# Fitting a helical minibinder to the loops of CheD

A site built mostly from loops poses a mixed chemical problem. Exposed backbone groups need hydrogen-bond partners once water is displaced, while the prolines and aromatic rings among them call for nonpolar cover. Here a 64-residue minibinder with three helices meets such a site on the probable chemoreceptor glutamine deamidase CheD from Alphaproteobacteria. All structures and binding effects below are model predictions, and experiments might show something different.

Target sequence: MRYNICSRTWDQGERPVHLTSISQGQYSISDDPDAVITTVLGSCVAACIRDPKRGVGGMNHFVLPESPTPLSEQDDPSRYGSYLMQRLVDGLLEAGANPHCLEAMVFGGASPGDSFYNVGAHNVAFAEGFLADRGIEIVDSICGGRSGCKVEYWPASGKLIHTPLGKYGKA

Starting binder: NIKEKIKKLKDIIDYTEDELKKNLDETEDQIYDLGESGELTKEESIEYSILGDKYYVLKYLYNQ

Modelled complex:
Amino acid sequence: MRYNICSRTWDQGERPVHLTSISQGQYSISDDPDAVITTVLGSCVAACIRDPKRGVGGMNHFVLPESPTPLSEQDDPSRYGSYLMQRLVDGLLEAGANPHCLEAMVFGGASPGDSFYNVGAHNVAFAEGFLADRGIEIVDSICGGRSGCKVEYWPASGKLIHTPLGKYGKA
Amino acid sequence: NIKEKIKKLKDIIDYTEDELKKNLDETEDQIYDLGESGELTKEESIEYSILGDKYYVLKYLYNQ
Repeated sequence: MRYNICSRTWDQGERPVHLTSISQGQYSISDDPDAVITTVLGSCVAACIRDPKRGVGGMNHFVLPESPTPLSEQDDPSRYGSYLMQRLVDGLLEAGANPHCLEAMVFGGASPGDSFYNVGAHNVAFAEGFLADRGIEIVDSICGGRSGCKVEYWPASGKLIHTPLGKYGKA
Repeated sequence: NIKEKIKKLKDIIDYTEDELKKNLDETEDQIYDLGESGELTKEESIEYSILGDKYYVLKYLYNQ
């Protein structure tokens, strides 16, 4: 299991925050109102899931939806959305979230275009299917397109800032 | 362009099961490495597009 989570405090005006940056294969969960989880997304997807009544949430980041072959014990399951989506939900329940109160937001899944197999679109579809199967409502999403993005998520409050980046192939 | 994609993909049809598995794993690694970036150069975006199509073909053939 990967634990390469970077945390730091930023001064944003008059209120400090605890910034945790996650990358592919990682997730983070917090009920701290000053916590912010951030990530950068291309074709990869972040799911932000929280219990709004309990004020606990989290975010993951995955690049591939599922393994195309059975995993051996030497394989790293954290590369796949199937593992990271389940880990995020399970972690929220362990932190006291009510499974019937979860809501989600989904971001990422950009594509450079000109491909008949769109990895980004498959990542988004996987996240949407996983959430639908568990009755978790997607309350907002910004997915697809040709631009990467940065996401900053306050897991306790559900506040989110989505910032588009440059288009793929621009240079 | 599509001709360059076809040229890179045509040899896959004749792969043995072991070759399919090896190439599937290698293609996953390449997608994983490039897919995290929020910004790709023009050359990287062409490569990523080719990797996606290759991955699809490999998955299809391996699961036959």

Each round makes replacements in the parent sequence, the best binder so far, and is compared with it. Replaced residues always belong to the binder.

## Round 1: Gly35Ser + Val57Ala

Gly35, in helix 2, lies just within reach of target Ser43, Cys44 and Val63. Val57, in helix 3, grazes target Phe116.

Computed binding goes up, and both replacements enter the parent sequence. Ser35 keeps the light contacts and adds target Gln24, while Ala57 has no steady partner. The backbones of binder Tyr32 and Glu36 now hydrogen-bond to that glutamine, although some other contacts lapse. Helix 2 may be settling more favorably, but neither replacement can be credited alone.

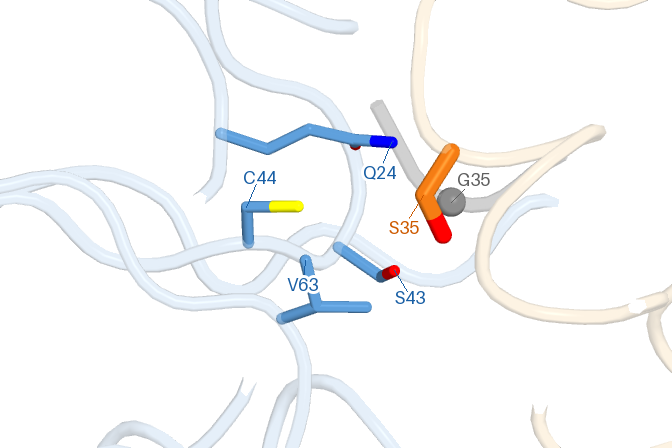
Gly35Ser beside target Gln24, Ser43, Cys44 and Val63, with the old residue in gray, the new in orange and the target's in blue. These views use one predicted model apiece and draw its polar contacts as dashes; some don't hold up in repeat predictions, and the text doesn't count them.

## Round 2: Lys22Glu + Ser49Gly

Lys22, in helix 2, has no lasting target contact, whereas Ser49, in helix 3, rests against target Asp114.

Predicted binding is weaker, so the parent sequence stands. Gly49 only brushes target Asp114 and Ser115. Binder Tyr56 gains packing, but binder Lys59 loses its hydrogen bond to target Tyr117. Glu22 stays off the interface, so any effect of its reversed charge is probably indirect.

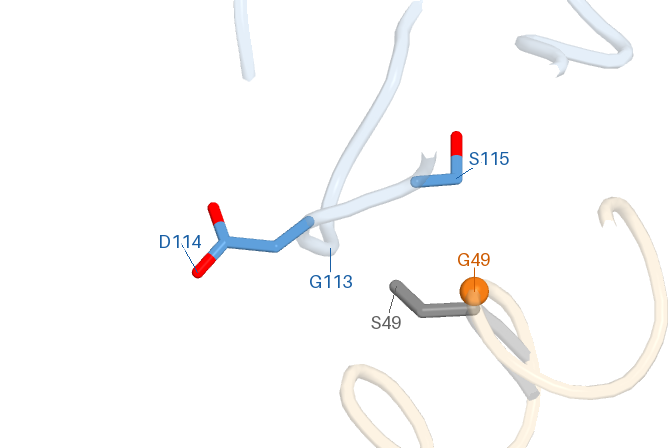
Ser49Gly beside target Gly113, Asp114 and Ser115.

## Round 3: Ser37Asn + Tyr48Phe

Loop residue Ser37 skims target Gly42. Tyr48, in helix 3, lies against target Ser43 and Pro112 and hydrogen-bonds to the serine.

The variant ranks about the same and is not kept. Asn37 grazes target Val40. Phe48 loses the hydrogen bond but retains the packing and reaches target Val119, which suggests that the ring matters more than its hydroxyl.

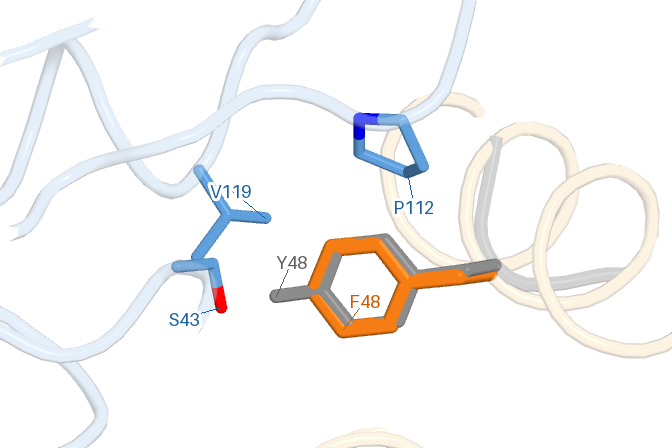
Tyr48Phe with target Ser43, Pro112 and Val119.

## Round 4: Ile2Lys + Glu39Asp + Asp53Phe

Ile2, in helix 1, touches target Phe116. Loop residue Glu39 meets target Leu165 and hydrogen-bonds to the Gly166 backbone. Asp53, in helix 3, sits against target Ser115 and Phe116 and hydrogen-bonds to the backbone of Phe116 and Tyr117.

This combination is predicted to diminish binding and is dropped. Lys2 loses contact, Asp39 merely grazes target Tyr168, and Phe53 leans on target Tyr117. Lost backbone bonds are a plausible cause: phenylalanine cannot stand in for a carboxylate, and aspartate has less reach than glutamate.

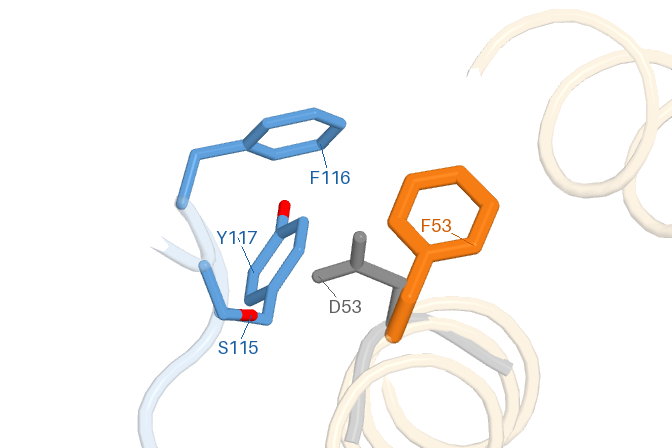
Asp53Phe with target Ser115, Phe116 and Tyr117.

## Round 5: Ser49Gly + Gly52Ser + Lys59Met

All three positions lie in helix 3. Ser49 contacts target Asp114, and Gly52 lightly touches target Tyr117 and Val119. Lys59 rests on target Pro68 and hydrogen-bonds to Tyr117.

The variant is expected to be a stronger binder and becomes the parent sequence. Met59 packs against both target Pro68 and Tyr117, while Gly49 and Ser52 make only faint contacts. A flexible, nonpolar methionine may suit those two rings better than a charged lysine, though its contribution is not isolated.

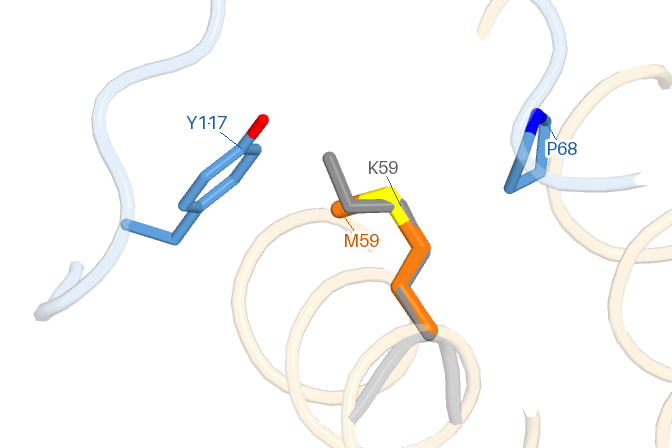
Lys59Met with target Pro68 and Tyr117.

## Round 6: Lys21Glu + Met59Leu

Lys21, in helix 2, touches and hydrogen-bonds to target Thr69. Met59 spans target Pro68 and Tyr117.

Computed binding goes down sharply, and neither replacement is kept. Glu21 still touches the threonine but makes no hydrogen bond, and Leu59 reaches only the proline. Binder Glu39 also loses its bond to target Gly166. Branched leucine may lack methionine's reach, although the charge reversal could matter as much.

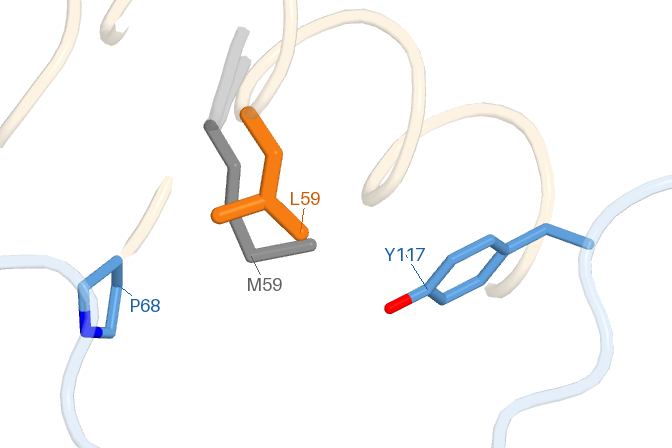
Met59Leu with target Pro68 and Tyr117.

## Round 7: Gly49Ala + Ser52Ala

Gly49 brushes target Asp114 and Ser115, and Ser52 makes similarly light contact with target Ser115, Tyr117 and Val119.

Predicted binding is essentially unchanged, and the parent sequence stays. Ala49 fits against target Gly113, Asp114 and Ser115, while Ala52 keeps the serine's neighbors. Both positions seem to accept various small residues, and added contact need not bring a gain.

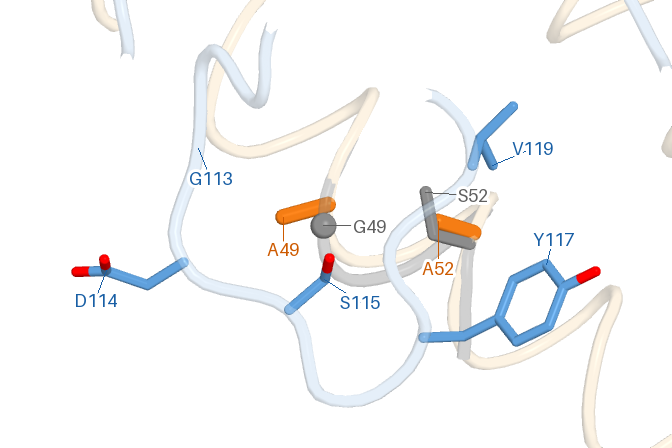
Gly49Ala + Ser52Ala with target Gly113, Asp114, Ser115, Tyr117 and Val119.

## Round 8: Glu28Arg + Glu36Ile + Tyr62Glu

In helix 2, Glu28 forms a salt bridge with target Arg79, hydrogen-bonds to Tyr80, and packs against Leu64 and Tyr80. The backbone of binder Glu36 bonds to target Gln24. Tyr62, in helix 3, rests on target Thr69.

The variant ranks far lower and is discarded. It cannot be placed reliably on the target, so its contacts are unknown. Repulsion between the new arginine and target Arg79 is a reasonable suspect.

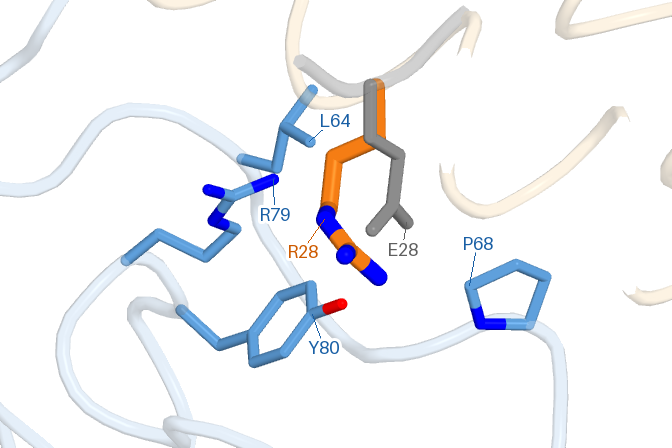
Glu28Arg laid onto the parent sequence's pose, near target Leu64, Pro68, Arg79 and Tyr80.

## Round 9: Lys21Gly + Glu39Asn + Tyr62Gln

Lys21 and Tyr62 both contact target Thr69, while Glu39 engages target Leu165 and Gly166.

Predicted binding is much weaker, and the parent sequence is retained. No dependable binding geometry emerges. The replacements may loosen two separate parts of the interface at once, and glycine may also destabilize helix 2.

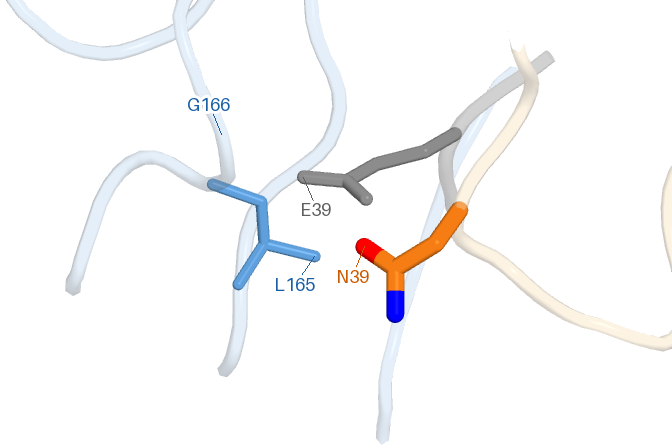
Glu39Asn laid onto the parent sequence's pose, near target Leu165 and Gly166.

## Round 10: Tyr32Phe + Ser35Leu + Tyr62Phe

Tyr32, in helix 2, packs against target Gln24, Val63 and Arg79, and both its backbone and its hydroxyl hydrogen-bond with the glutamine. Ser35 lightly touches target Gln24, Ser43, Cys44 and Val63. Tyr62 meets target Thr69.

Computed binding goes down steeply, and the set is dropped. The binder's placement is uncertain. Both aromatic rings survive, so the likely causes are the missing hydroxyls, crowding by leucine, or both.

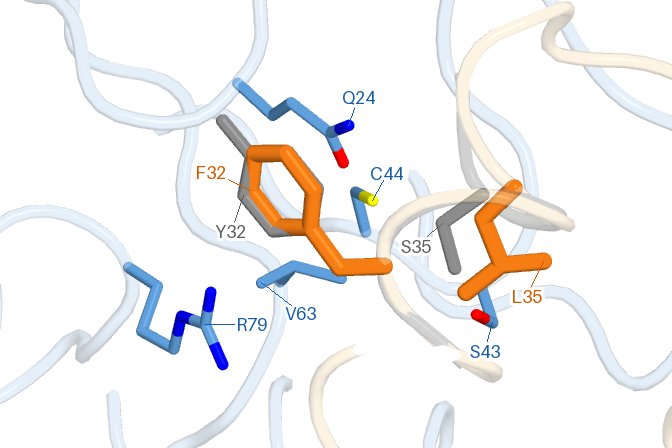
Tyr32Phe + Ser35Leu with target Gln24, Ser43, Cys44, Val63 and Arg79.

## Round 11: Tyr32Leu + Tyr48Val + Tyr62Asn

Tyr32 covers target Gln24, Val63 and Arg79; Tyr48 covers target Ser43 and Pro112; and Tyr62 touches target Thr69.

This variant is expected to be a far weaker binder and is set aside. Its position on the target is unresolved. Removing three rings probably strips away much of the packing surface, but their shares cannot be separated.

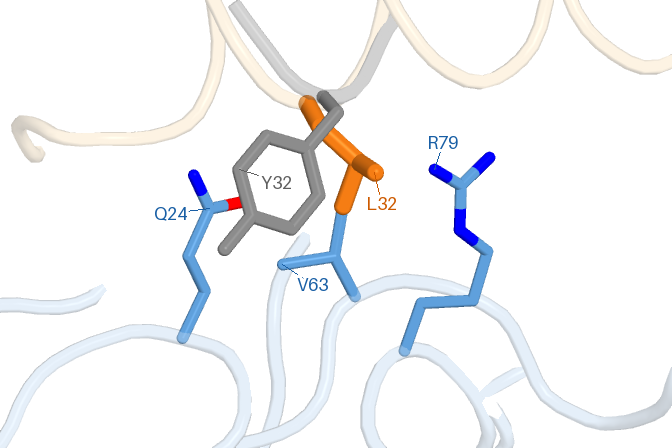
Tyr32Leu with target Gln24, Val63 and Arg79.

## Round 12: Ser35Leu + Gly49His

Ser35 sits close to target Gln24, Ser43, Cys44 and Val63, and Gly49 close to target Asp114 and Ser115.

The pair is predicted to diminish binding greatly and is not adopted. Again there is no trustworthy pose, as with the other variant carrying Leu35. A small residue's light contact may signal a tight space, and either larger side chain could overfill it.

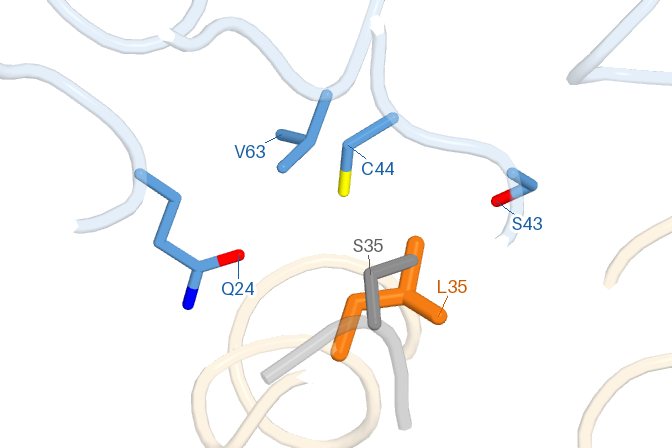
Ser35Leu with target Gln24, Ser43, Cys44 and Val63.

## Round 13: Glu36Gln + Ser52His

Glu36 bonds through its backbone to target Gln24. Ser52 skims target Ser115, Tyr117 and Val119.

The result ranks far lower, leaving the parent sequence in place. Gln36 keeps the bond and adds packing, His52 presses on target Val119, and binder Asp53 gains a hydrogen bond to target Ser115. These contacts do not explain the drop. Histidine may be too bulky where glycine, serine and alanine fit, or the charge of Glu36 may matter.

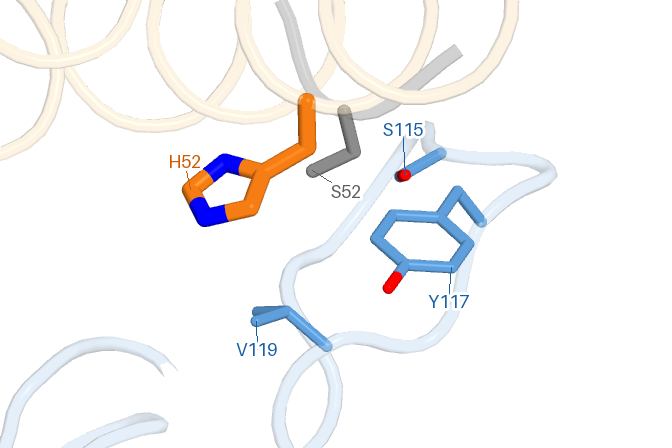
Ser52His with target Ser115, Tyr117 and Val119.

## Round 14: Tyr48Met + Ser52Ala

Tyr48 bonds to target Ser43 and covers both it and Pro112. Ser52 lies near target Ser115, Tyr117 and Val119.

Predicted binding is far weaker, so both replacements are dropped. Met48 retains only the proline contact, binder Leu40 loses its own contact with that proline, and Ala52 rests on target Tyr117. Since Ala52 is tolerated alongside Ala49 in round 7, the lost ring is the likelier cause.

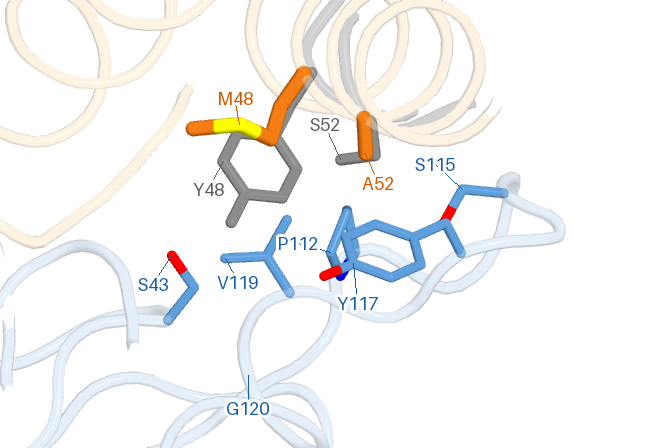
Tyr48Met + Ser52Ala with target Ser43, Pro112, Ser115, Tyr117 and Val119.

## Round 15: Glu39Asp + Tyr48Ser

Glu39 reaches target Leu165 and the Gly166 backbone, while Tyr48 engages target Ser43 and Pro112.

Computed binding goes down by a wide margin, and the parent sequence holds. Both hydrogen bonds disappear, with Asp39 only grazing the leucine and Ser48 the proline. Each side chain keeps its polar group but appears too short to reach its former partner.

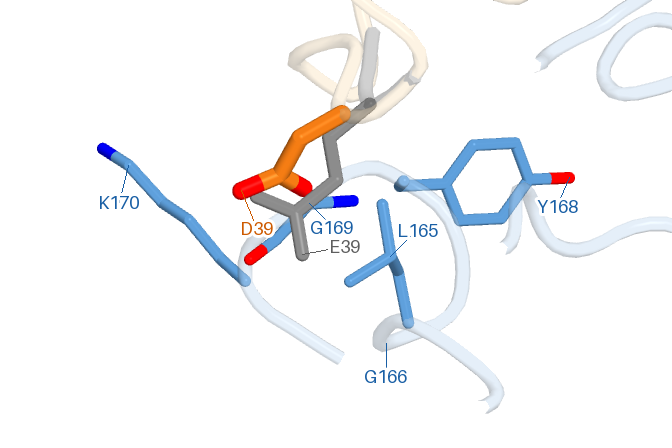
Glu39Asp with target Leu165, Gly166, Tyr168, Gly169 and Lys170.

## Round 16: Leu9Phe + Lys54Arg

Neither Leu9, in a loop, nor Lys54, in helix 3, has a steady partner on the target.

The pair is predicted to boost binding and is carried forward. Both new residues remain off the interface, yet binder Leu40 gains packing with target Tyr168, and binder Ser45 hydrogen-bonds to the backbone of target Gly169. Direct contacts at the replaced positions offer no explanation, so a subtle adjustment of the binder's fold may be responsible.

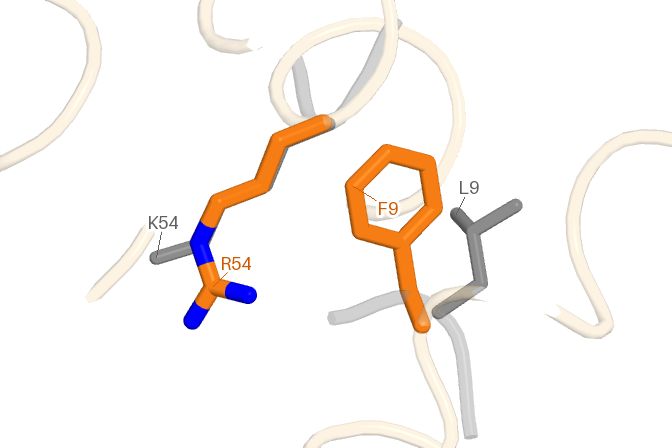
Leu9Phe + Lys54Arg, with no target residue near enough to draw.

## The resulting design

The best design carries Leu9Phe + Gly35Ser + Ser49Gly + Gly52Ser + Lys54Arg + Val57Ala + Lys59Met. It ranks far higher than the starting binder, and its interface is predicted with confidence.

Final binder: NIKEKIKKFKDIIDYTEDELKKNLDETEDQIYDLSESGELTKEESIEYGILSDRYYALMYLYNQ

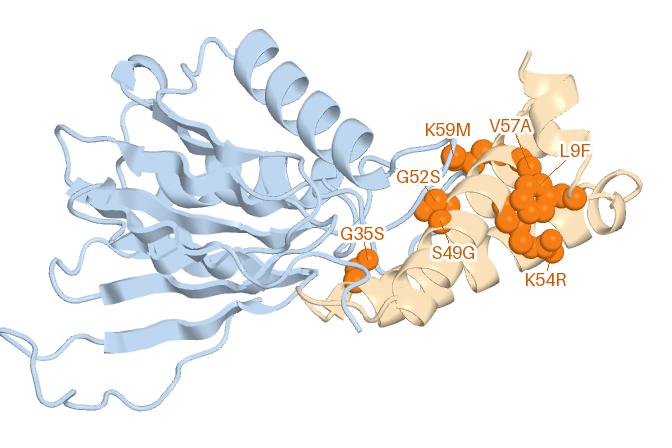
The final complex, with the target in pale blue, the binder in pale orange and side chains that differ from the start as orange spheres.

## What this target wants from a binder

The predictions favor well-placed carboxylates. Binder Glu28 and Asp29 pair with target Arg79, binder Glu39 reaches the backbone of target Gly166, and binder Asp53 bonds to the backbone of target Phe116 and Tyr117.

They also favor aromatic and nonpolar cover. The clearest case is binder position 48, where tyrosine or phenylalanine lies over target Ser43 and Pro112. Binder Tyr32 engages target Gln24, Val63 and Arg79, and binder Met59 spans target Pro68 and Tyr117. Binder Leu40, Tyr55 and Tyr56 extend the packing, while Lys21 and Tyr62 meet target Thr69.

Binder positions 35, 49 and 52 fare best in the predictions with small side chains. Bulk there, a positive charge at 28, a shorter side chain at 39, and loss of the ring at 48 or the carboxylate at 53 all accompany weaker predicted binding. These are the changes to avoid, with the caution that each is seen only in combination with others.